Researcher: The target is a DUF402 domain-containing protein: MMKKIRNEMKSIDVIKLDHEGRETFRYQGQVLKQDQDKLVLEAYFGFEEVVVEDLIIIKGDRFVERFYSDRWYNIFEIHAGEDDQLKGWYCNIGHPAVFENGSVSYRDLALDLLVYPDGRQVVLDEDEFATLDVSEEIKQQARQGLRELQTYIERIRKDLS

The starting design is a 63-residue minibinder: LPEENWSPYLRRSVELFENLKAKVDRQRGSGEKVSFADRLELARLFVAVQENYAEDVRRAAAQ

A model of the two together, with the target as the first chain:
């Protein structure tokens, strides 16, 4: 169950779009920090359990989500709800986020990156990405974004350790 | 609660949930892998539908 943010704190709609711009998913998060080109928000996982690879996400886990209007990725930092221990990072590759009043949206490009606390990285859904009906120019931007993310996330990981 | 009385929040969450569930069901029926993102989002949409329905029922009972 996603924890609803109370009216006394600022909330924002997060809108995920597919590669054609169609809305596929939305939720609300609590704004932690907002700059001209960066948004950081917090959300809590509301479902009993989801498992992928070696990552286990359970009800109450805290997501600290970073969106960028000038980068081809976002970063979801996942902490255990019970003791706030870092579980890892789940990152989407997509077009730079668009910030509007009350919302942030991003157009997803299927590629994802999982990063574990020990630094292991797993690229997900490369097959789906390869067959996306988008231009080669967009695919090259996505690949460059993934390379930049893989370098940047290592700085984030080392700063937390 | 009759569908004609659903709030826009419930309607939207149901629409998104049903769309994603249909995609996932087709993938499983054809032996395709279901992405992590789709599994995570399906779980979150399921919760959103449940919460929105409960809120709509609560609001209708207060009237």
């Amino acid at each position: 169950m996603m924890k609803k943010i109370r009216n006394e704190m600022k909330s924002i709609d997060v809108i995920k779009l597919d590669h054609e711009g169609r809305e596929t998913f939305r939720y609300q998060g609590q704004v932690l920090k907002q700059d001209q080109d960066k948004l950081v928000l917090e959300a809590y996982f509301g479902f009993e359990e989801v498992v992928v690879e070696d990552l286990i996400i359970i009800k109450g886990d805290r997501f600290v989500e970073r969106f960028y209007s000038d980068r081809w990725y976002n970063i979801f930092e996942i902490h255990a709800g019970e003791d706030d221990q870092l579980k890892g990072w789940y990152c989407n590759i997509g077009h730079p986020a668009v910030f509007e009043n009350g919302s942030v949206s991003y157009r997803d490009l299927a590629l994802d990156l999982l990063v574990y606390p020990d630094g292991r990285q797993v690229v997900l859904d490369e097959d789906e990405f390869a067959t996306l009906d988008v231009s080669e120019e967009i695919k090259q931007q996505a690949r460059q974004g993934l390379r930049e993310l893989q370098t940047y996330i290592e700085r984030i990981r080392k700063d937390l350790s | 609660l009759p569908e004609e009385n659903w709030s826009p929040y419930l309607r939207r969450s149901v629409e998104l949930f049903e769309n994603l569930k249909a995609k996932v069901d087709r993938q499983r029926g054809s032996g395709e892998k279901v992405s992590f993102a789709d599994r995570l989002e399906l779980a979150r949409l399921f919760v959103a539908v449940q919460e929105n329905y409960a809120e709509d029922v609560r609001r209708a009972a207060a009237q």

Where do they meet?

Modeller: Mostly on the target's strands and adjoining loops. The binder's first helix lies by target Glu23, Thr24 and Phe25, while its second crosses a largely aromatic surface that includes target Phe25, Tyr27, Phe45, Phe47 and Tyr90. All structures and effects on binding here are a prediction model's plausible guesses, not measurements.

Researcher: Rate the binder replacement Phe36Leu as positive, negative or null for affinity.

Modeller: Strongly negative, by prediction. Phe36, on the second helix, rests against target Val50, Val52, Ile57, Tyr90 and Leu124. With leucine, no reliable binding arrangement emerges, so contacts cannot establish the cause.

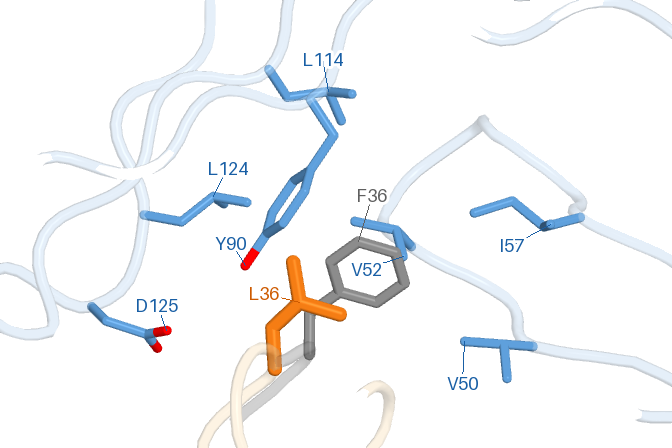
Phe36Leu, with the old side chain gray, the new one orange and target residues, including Val50, Val52, Tyr90 and Leu124, blue. Here and below, any dashes link polar atoms that lie close in one sampled model; a bond that most other predictions lack is treated as absent in the text.

Researcher: Could Leu40Val boost affinity?

Modeller: No, predicted binding falls sharply. Leu40 reaches from the second helix to target Phe45 and Tyr90. The mutant's placement is uncertain, but valine is shorter and less suited to helices, and either could matter.

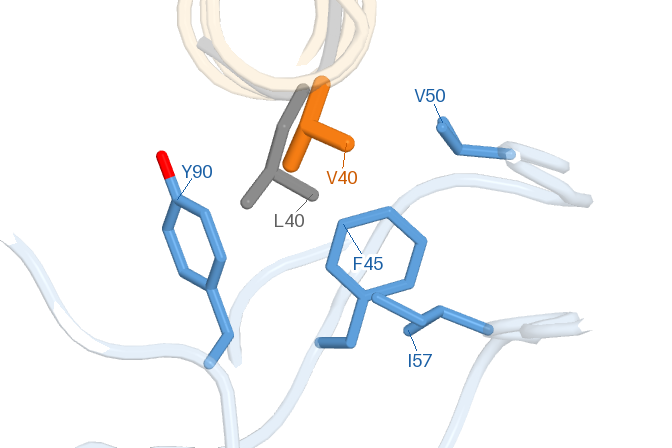
Leu40Val laid onto the earlier design's pose, with target Phe45, Val50, Ile57 and Tyr90.

Researcher: Is Leu16Ala an upgrade?

Modeller: No, a large predicted downgrade. Leu16, on the first helix, covers target Glu23, Thr24 and Phe25. Alanine probably removes too much of that packing surface, and the mutant cannot be placed with confidence.

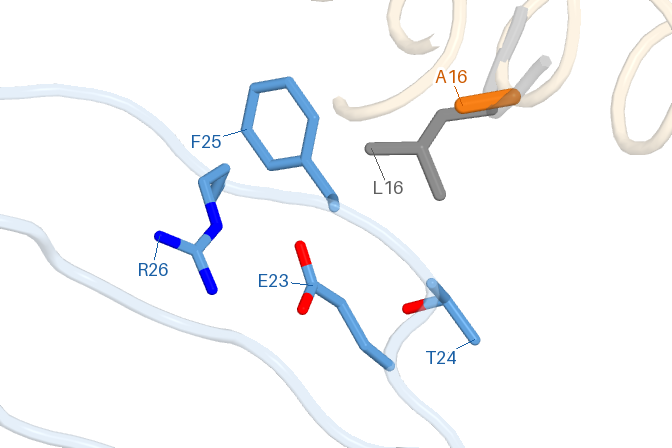
Leu16Ala beside target Glu23, Thr24, Phe25 and Arg26.

Researcher: I only have budget for mutants that improve binding. Does Ala48Val qualify?

Modeller: It qualifies; predicted binding goes up. Alanine at this second-helix position makes no consistent contact, whereas valine reaches target Tyr27, probably burying more nonpolar surface against the ring. This mutant becomes the parent sequence for further replacements.

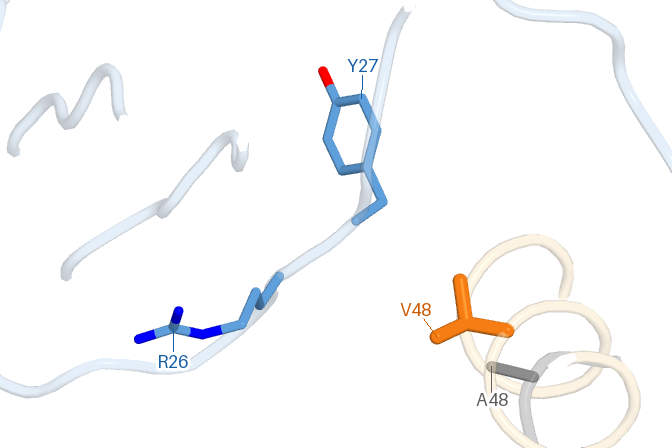
Ala48Val beside target Arg26 and Tyr27.

Researcher: Would Tyr9Arg bind more weakly than the parent sequence, or more strongly?

Modeller: More strongly, as modelled. Tyr9, on the first helix, only grazes target Asp13 and Gln28. Arginine forms a salt bridge with Asp13, and that pairing of opposite charges plausibly explains the gain. Arg9 joins Val48 in the parent sequence.

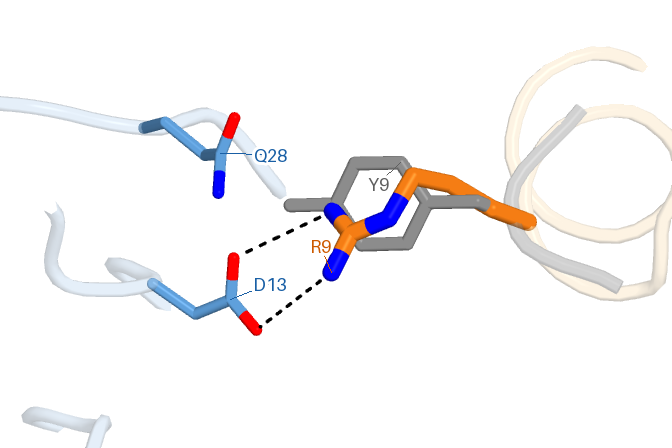
Tyr9Arg near target Asp13 and Gln28.

Researcher: How do you rate Leu40Tyr: positive, negative or null?

Modeller: Very negative, in the prediction. Tyrosine keeps target Phe45 but trades Tyr90 for Phe63. Meanwhile, binder Phe36 loses target Leu124, and binder Ala43 loses target Phe45. The bulky ring seems to disturb the surrounding packing, so Leu40 stays.

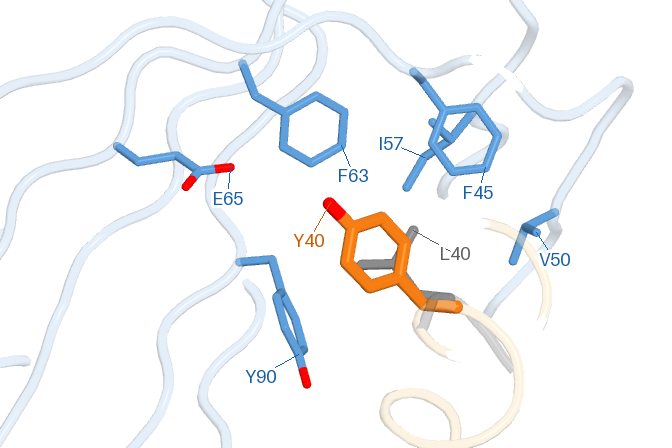
Leu40Tyr among target Phe45, Phe63, Glu65 and Tyr90.

Researcher: Could Val48Ile strengthen binding?

Modeller: No, binding is expected to stay about level. Both side chains lean on target Tyr27, and isoleucine's extra carbon finds no new partner. Valine appears sufficient and is retained.

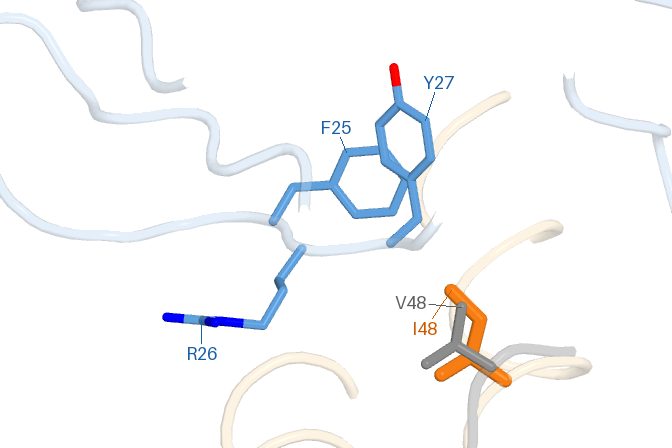
Val48Ile with target Phe25, Arg26 and Tyr27.

Researcher: Is Phe36Asn an upgrade?

Modeller: No, more of a predicted sidegrade. Asparagine keeps target Val52 but gives up Val50, Tyr90 and Leu124, and binder Ala43 leaves target Phe45. These contacts don't explain why a small polar residue is tolerated when leucine is not, although the parent sequence differs between those mutants. Phe36 stays.

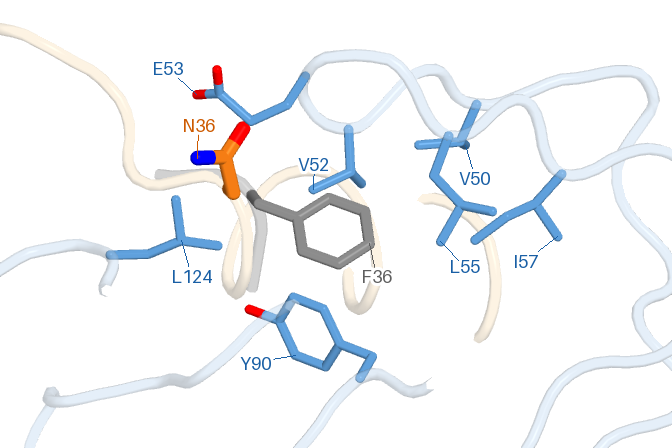
Phe36Asn among target Val50, Val52, Tyr90 and Leu124.

Researcher: Does Arg9Leu earn a place in my budget?

Modeller: It doesn't; computed binding goes down. Uncharged leucine loses the salt bridge to target Asp13 and finds no lasting contact instead. That supports the idea that arginine helps through its charge.

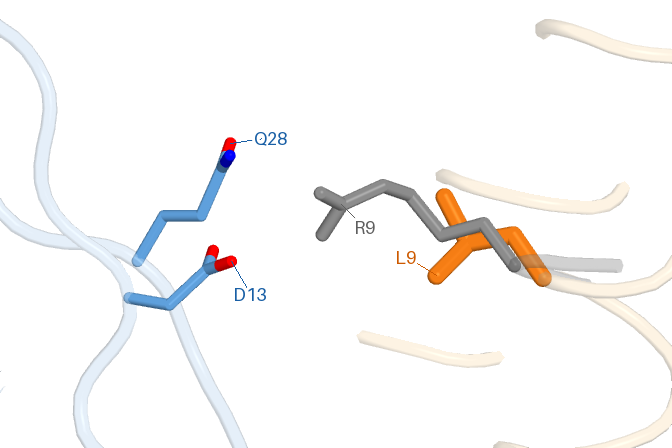
Arg9Leu near target Asp13 and Gln28.

Researcher: Would Arg12Glu make binding weaker or stronger?

Modeller: Weaker, by prediction. Arg12, on the first helix, forms a salt bridge with target Glu23. Glutamate pairs with target Arg26 instead, but puts its negative charge near Glu23. The new bridge apparently cannot offset that repulsion and the loss of the old one.

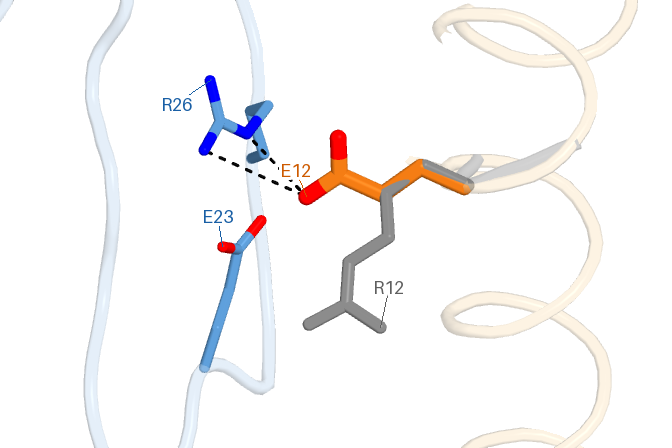
Arg12Glu with target Glu23 and Arg26.

Researcher: Rate Glu41Asp for affinity.

Modeller: Positive, as computed. Both acids, on the second helix, pair with target Lys16 and touch target Phe25, though aspartate no longer packs against the lysine. Binder Arg44 also gains contact with target Phe63, so the shorter side chain may let the helix settle better. Asp41 enters the parent sequence alongside Arg9 and Val48.

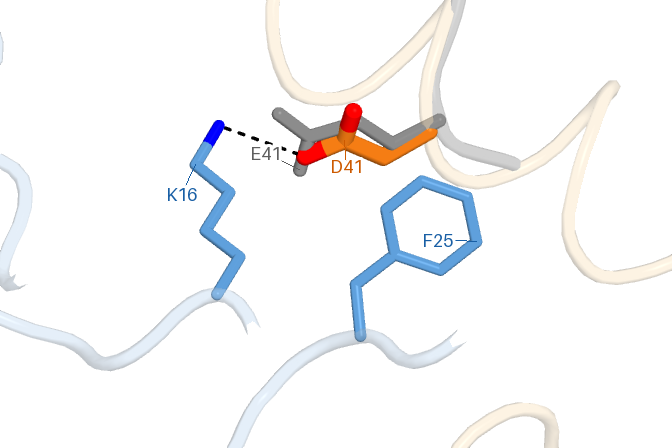
Glu41Asp beside target Lys16 and Phe25.

Researcher: Could Arg44Ile boost affinity?

Modeller: No, it is predicted to reduce it. Arg44 extends from the second helix along target Phe25, Tyr27, Phe45 and Phe63, and forms a salt bridge with Glu65. Isoleucine loses Phe63 and the bridge, while binder Leu40 and Ala43 also lose packing. Even among aromatic rings, arginine's length and charged tip seem useful.

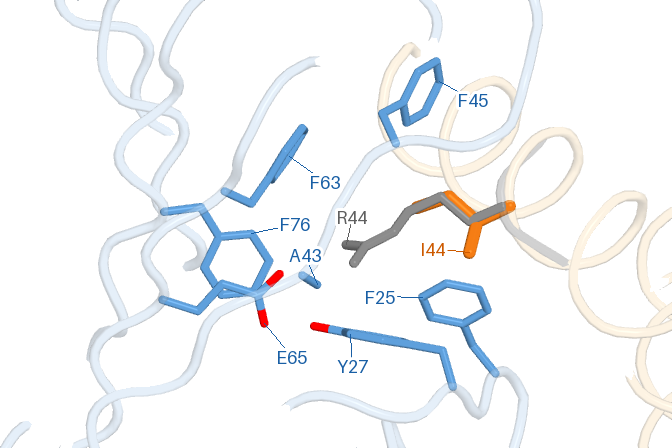
Arg44Ile among target Phe25, Tyr27, Phe45, Phe63 and Glu65.

Researcher: Is Ala37Lys an upgrade?

Modeller: No, a modelled downgrade. Ala37, on the second helix, just brushes target Lys16, Tyr90 and Asp112. Lysine adds salt bridges to target Asp108 and Asp112 and a hydrogen bond to the Ala110 backbone, but approaches the target's positive Lys16. Binder Arg9 also loses target Asp13, and binder Leu16 loses target Phe25. Those costs presumably outweigh the additions.

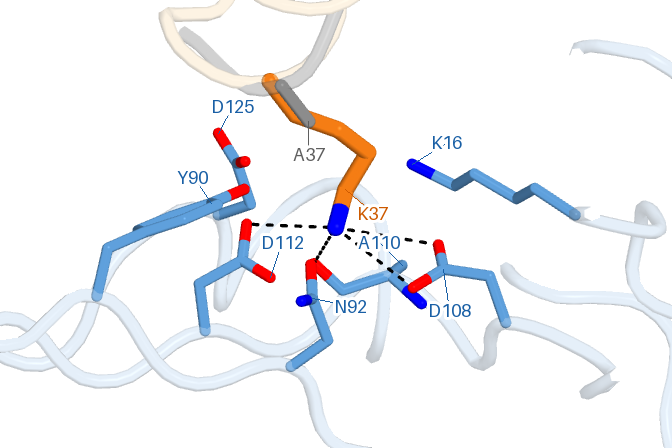
Ala37Lys with target Lys16, Asp108, Ala110 and Asp112.

Researcher: If I pay only for improved binding, does Phe46Met qualify?

Modeller: It doesn't; predicted binding is essentially flat. Either side chain reaches from the second helix to target Phe47, suggesting that flexible, nonpolar methionine can stand in for the ring. The parent sequence keeps Phe46.

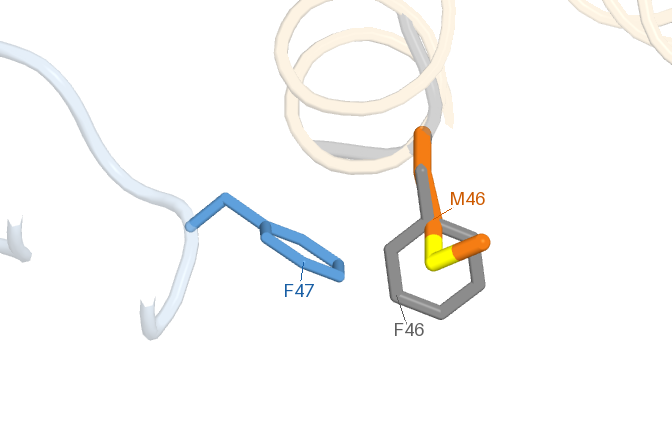
Phe46Met beside target Phe47.

Researcher: Would Phe36Tyr bind more weakly or more strongly than the parent sequence?

Modeller: Probably neither; the predictions are roughly equal. Tyrosine keeps target Val52 and Leu124 and hydrogen-bonds to Glu53, while the backbone of binder Ala37 bonds to target Tyr90. However, position 36 leaves target Val50 and Tyr90, binder Arg39 loses its bond to target Val51, and binder Leu40 and Ala43 lose packing. Gains and losses may cancel, and Phe36 stays.

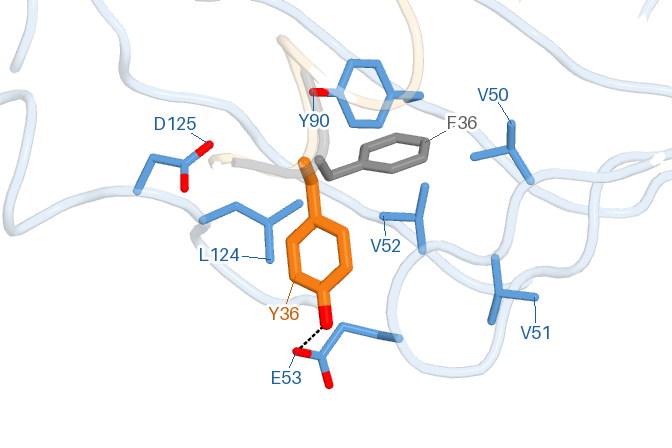
Phe36Tyr among target Val50, Val52, Glu53, Tyr90 and Leu124.

Researcher: Is Leu45Phe positive, negative or null?

Modeller: Negative, as modelled. This second-helix position still touches target Phe25, but binder Leu16 loses target Thr24 and Phe25, and binder Arg9 loses its bridge to target Asp13. The larger ring may push the first helix out of place.

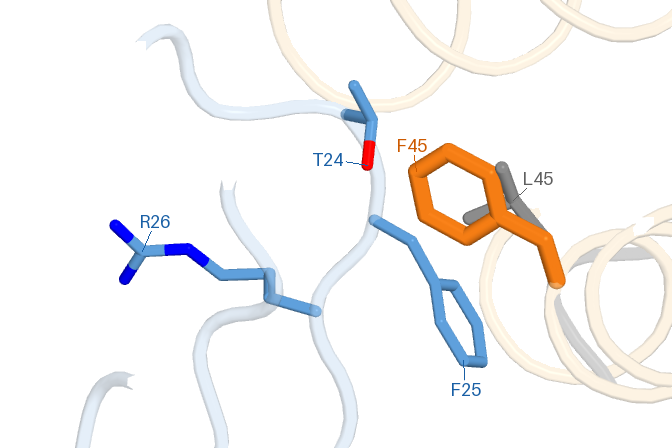
Leu45Phe beside target Thr24, Phe25 and Arg26.

Researcher: Could Leu16Phe tighten binding?

Modeller: No, binding is expected to weaken. Phenylalanine retains target Glu23 and Thr24 but loses Phe25. Binder Arg12 loses its bridge to Glu23 and sits near the target's like-charged Arg26, while binder Leu40 and Arg44 leave target Phe63. The ring probably fits less well than leucine's branched chain.

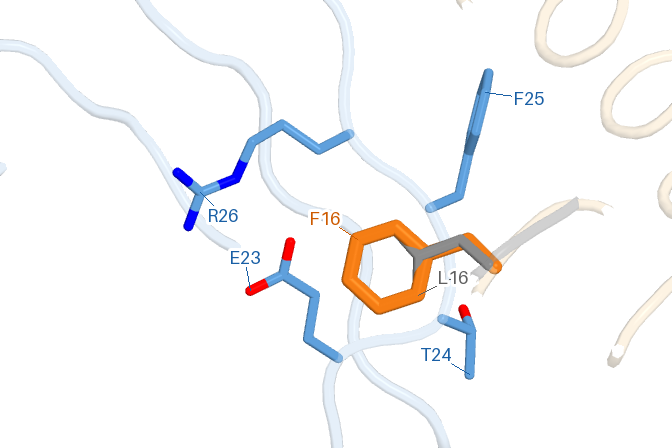
Leu16Phe with target Glu23, Thr24, Phe25 and Arg26.

Researcher: Is Leu16Lys an upgrade?

Modeller: No, a steep predicted downgrade. Lysine touches target Glu23 and hydrogen-bonds to its backbone, but abandons Thr24 and Phe25. Binder Arg9 and Arg12 lose their salt bridges, and binder Arg44 loses target Phe63. A charged side chain seems a poor substitute for leucine's nonpolar packing.

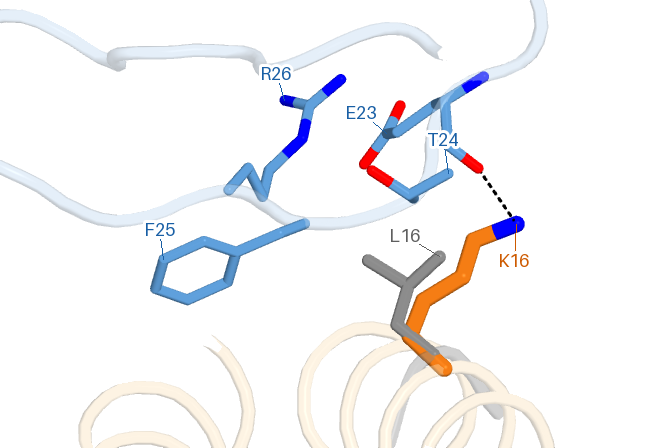
Leu16Lys near target Glu23, Thr24, Phe25 and Arg26.

Researcher: Does Arg39Pro qualify for my budget?

Modeller: It doesn't; computed binding drops sharply. Arg39 hydrogen-bonds to the backbone of target Val51, whereas proline only skims Val50. Binder Phe36 shifts from target Val50 and Tyr90 toward Glu53 and Asp125, and binder Leu16 loses target Phe25. Lacking a backbone amide hydrogen, proline may also distort the second helix.

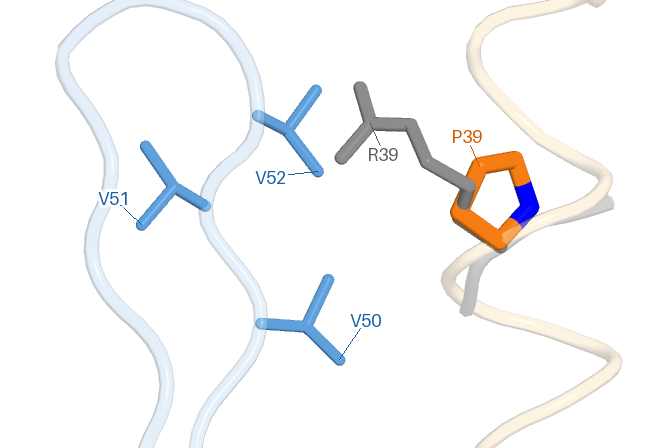
Arg39Pro beside target Val50, Val51 and Val52.

Researcher: Which design comes out best overall?

Modeller: Tyr9Arg+Glu41Asp+Ala48Val, which is predicted to be far better than the start and has a confidently modelled interface: LPEENWSPRLRRSVELFENLKAKVDRQRGSGEKVSFADRLDLARLFVVVQENYAEDVRRAAAQ

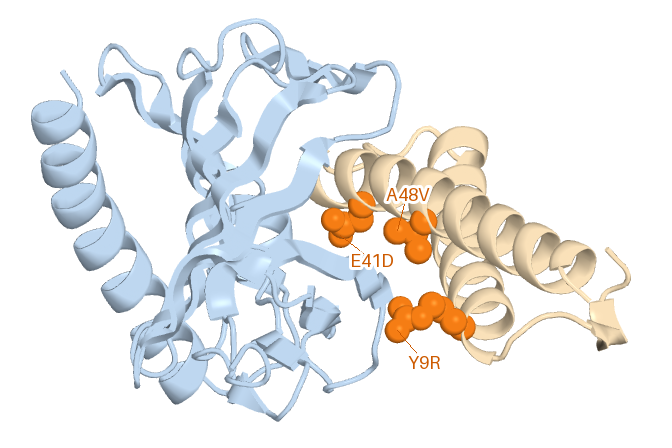
The whole final complex, with the target pale blue, the binder pale orange and the Tyr9Arg+Glu41Asp+Ala48Val side chains as orange spheres.

Researcher: What does this target want from a binder?

Modeller: The predictions favor well-fitted nonpolar side chains on its aromatic surface: binder Leu16 and Leu45 against target Phe25, Leu40 against target Phe45, Phe63 and Tyr90, and valine or isoleucine at binder position 48 against target Tyr27. Around these, they favor complementary charges, pairing binder Arg9 with target Asp13, Arg12 with target Glu23, the short Asp41 with target Lys16, and Arg44 with target Glu65. Binder Arg39 adds a hydrogen bond to the target backbone.

There is some freedom elsewhere. Binder position 46 accepts phenylalanine or methionine, and position 36 accepts phenylalanine, tyrosine or asparagine, although leucine there fares badly in the starting design. The predictions argue against shrinking or enlarging the binder's leucines at 16 and 40, enlarging Leu45, placing lysine at 16 or 37, putting proline at 39, or removing the salt-bridging arginines. They favor new contacts that leave the existing packing and charge pairs intact.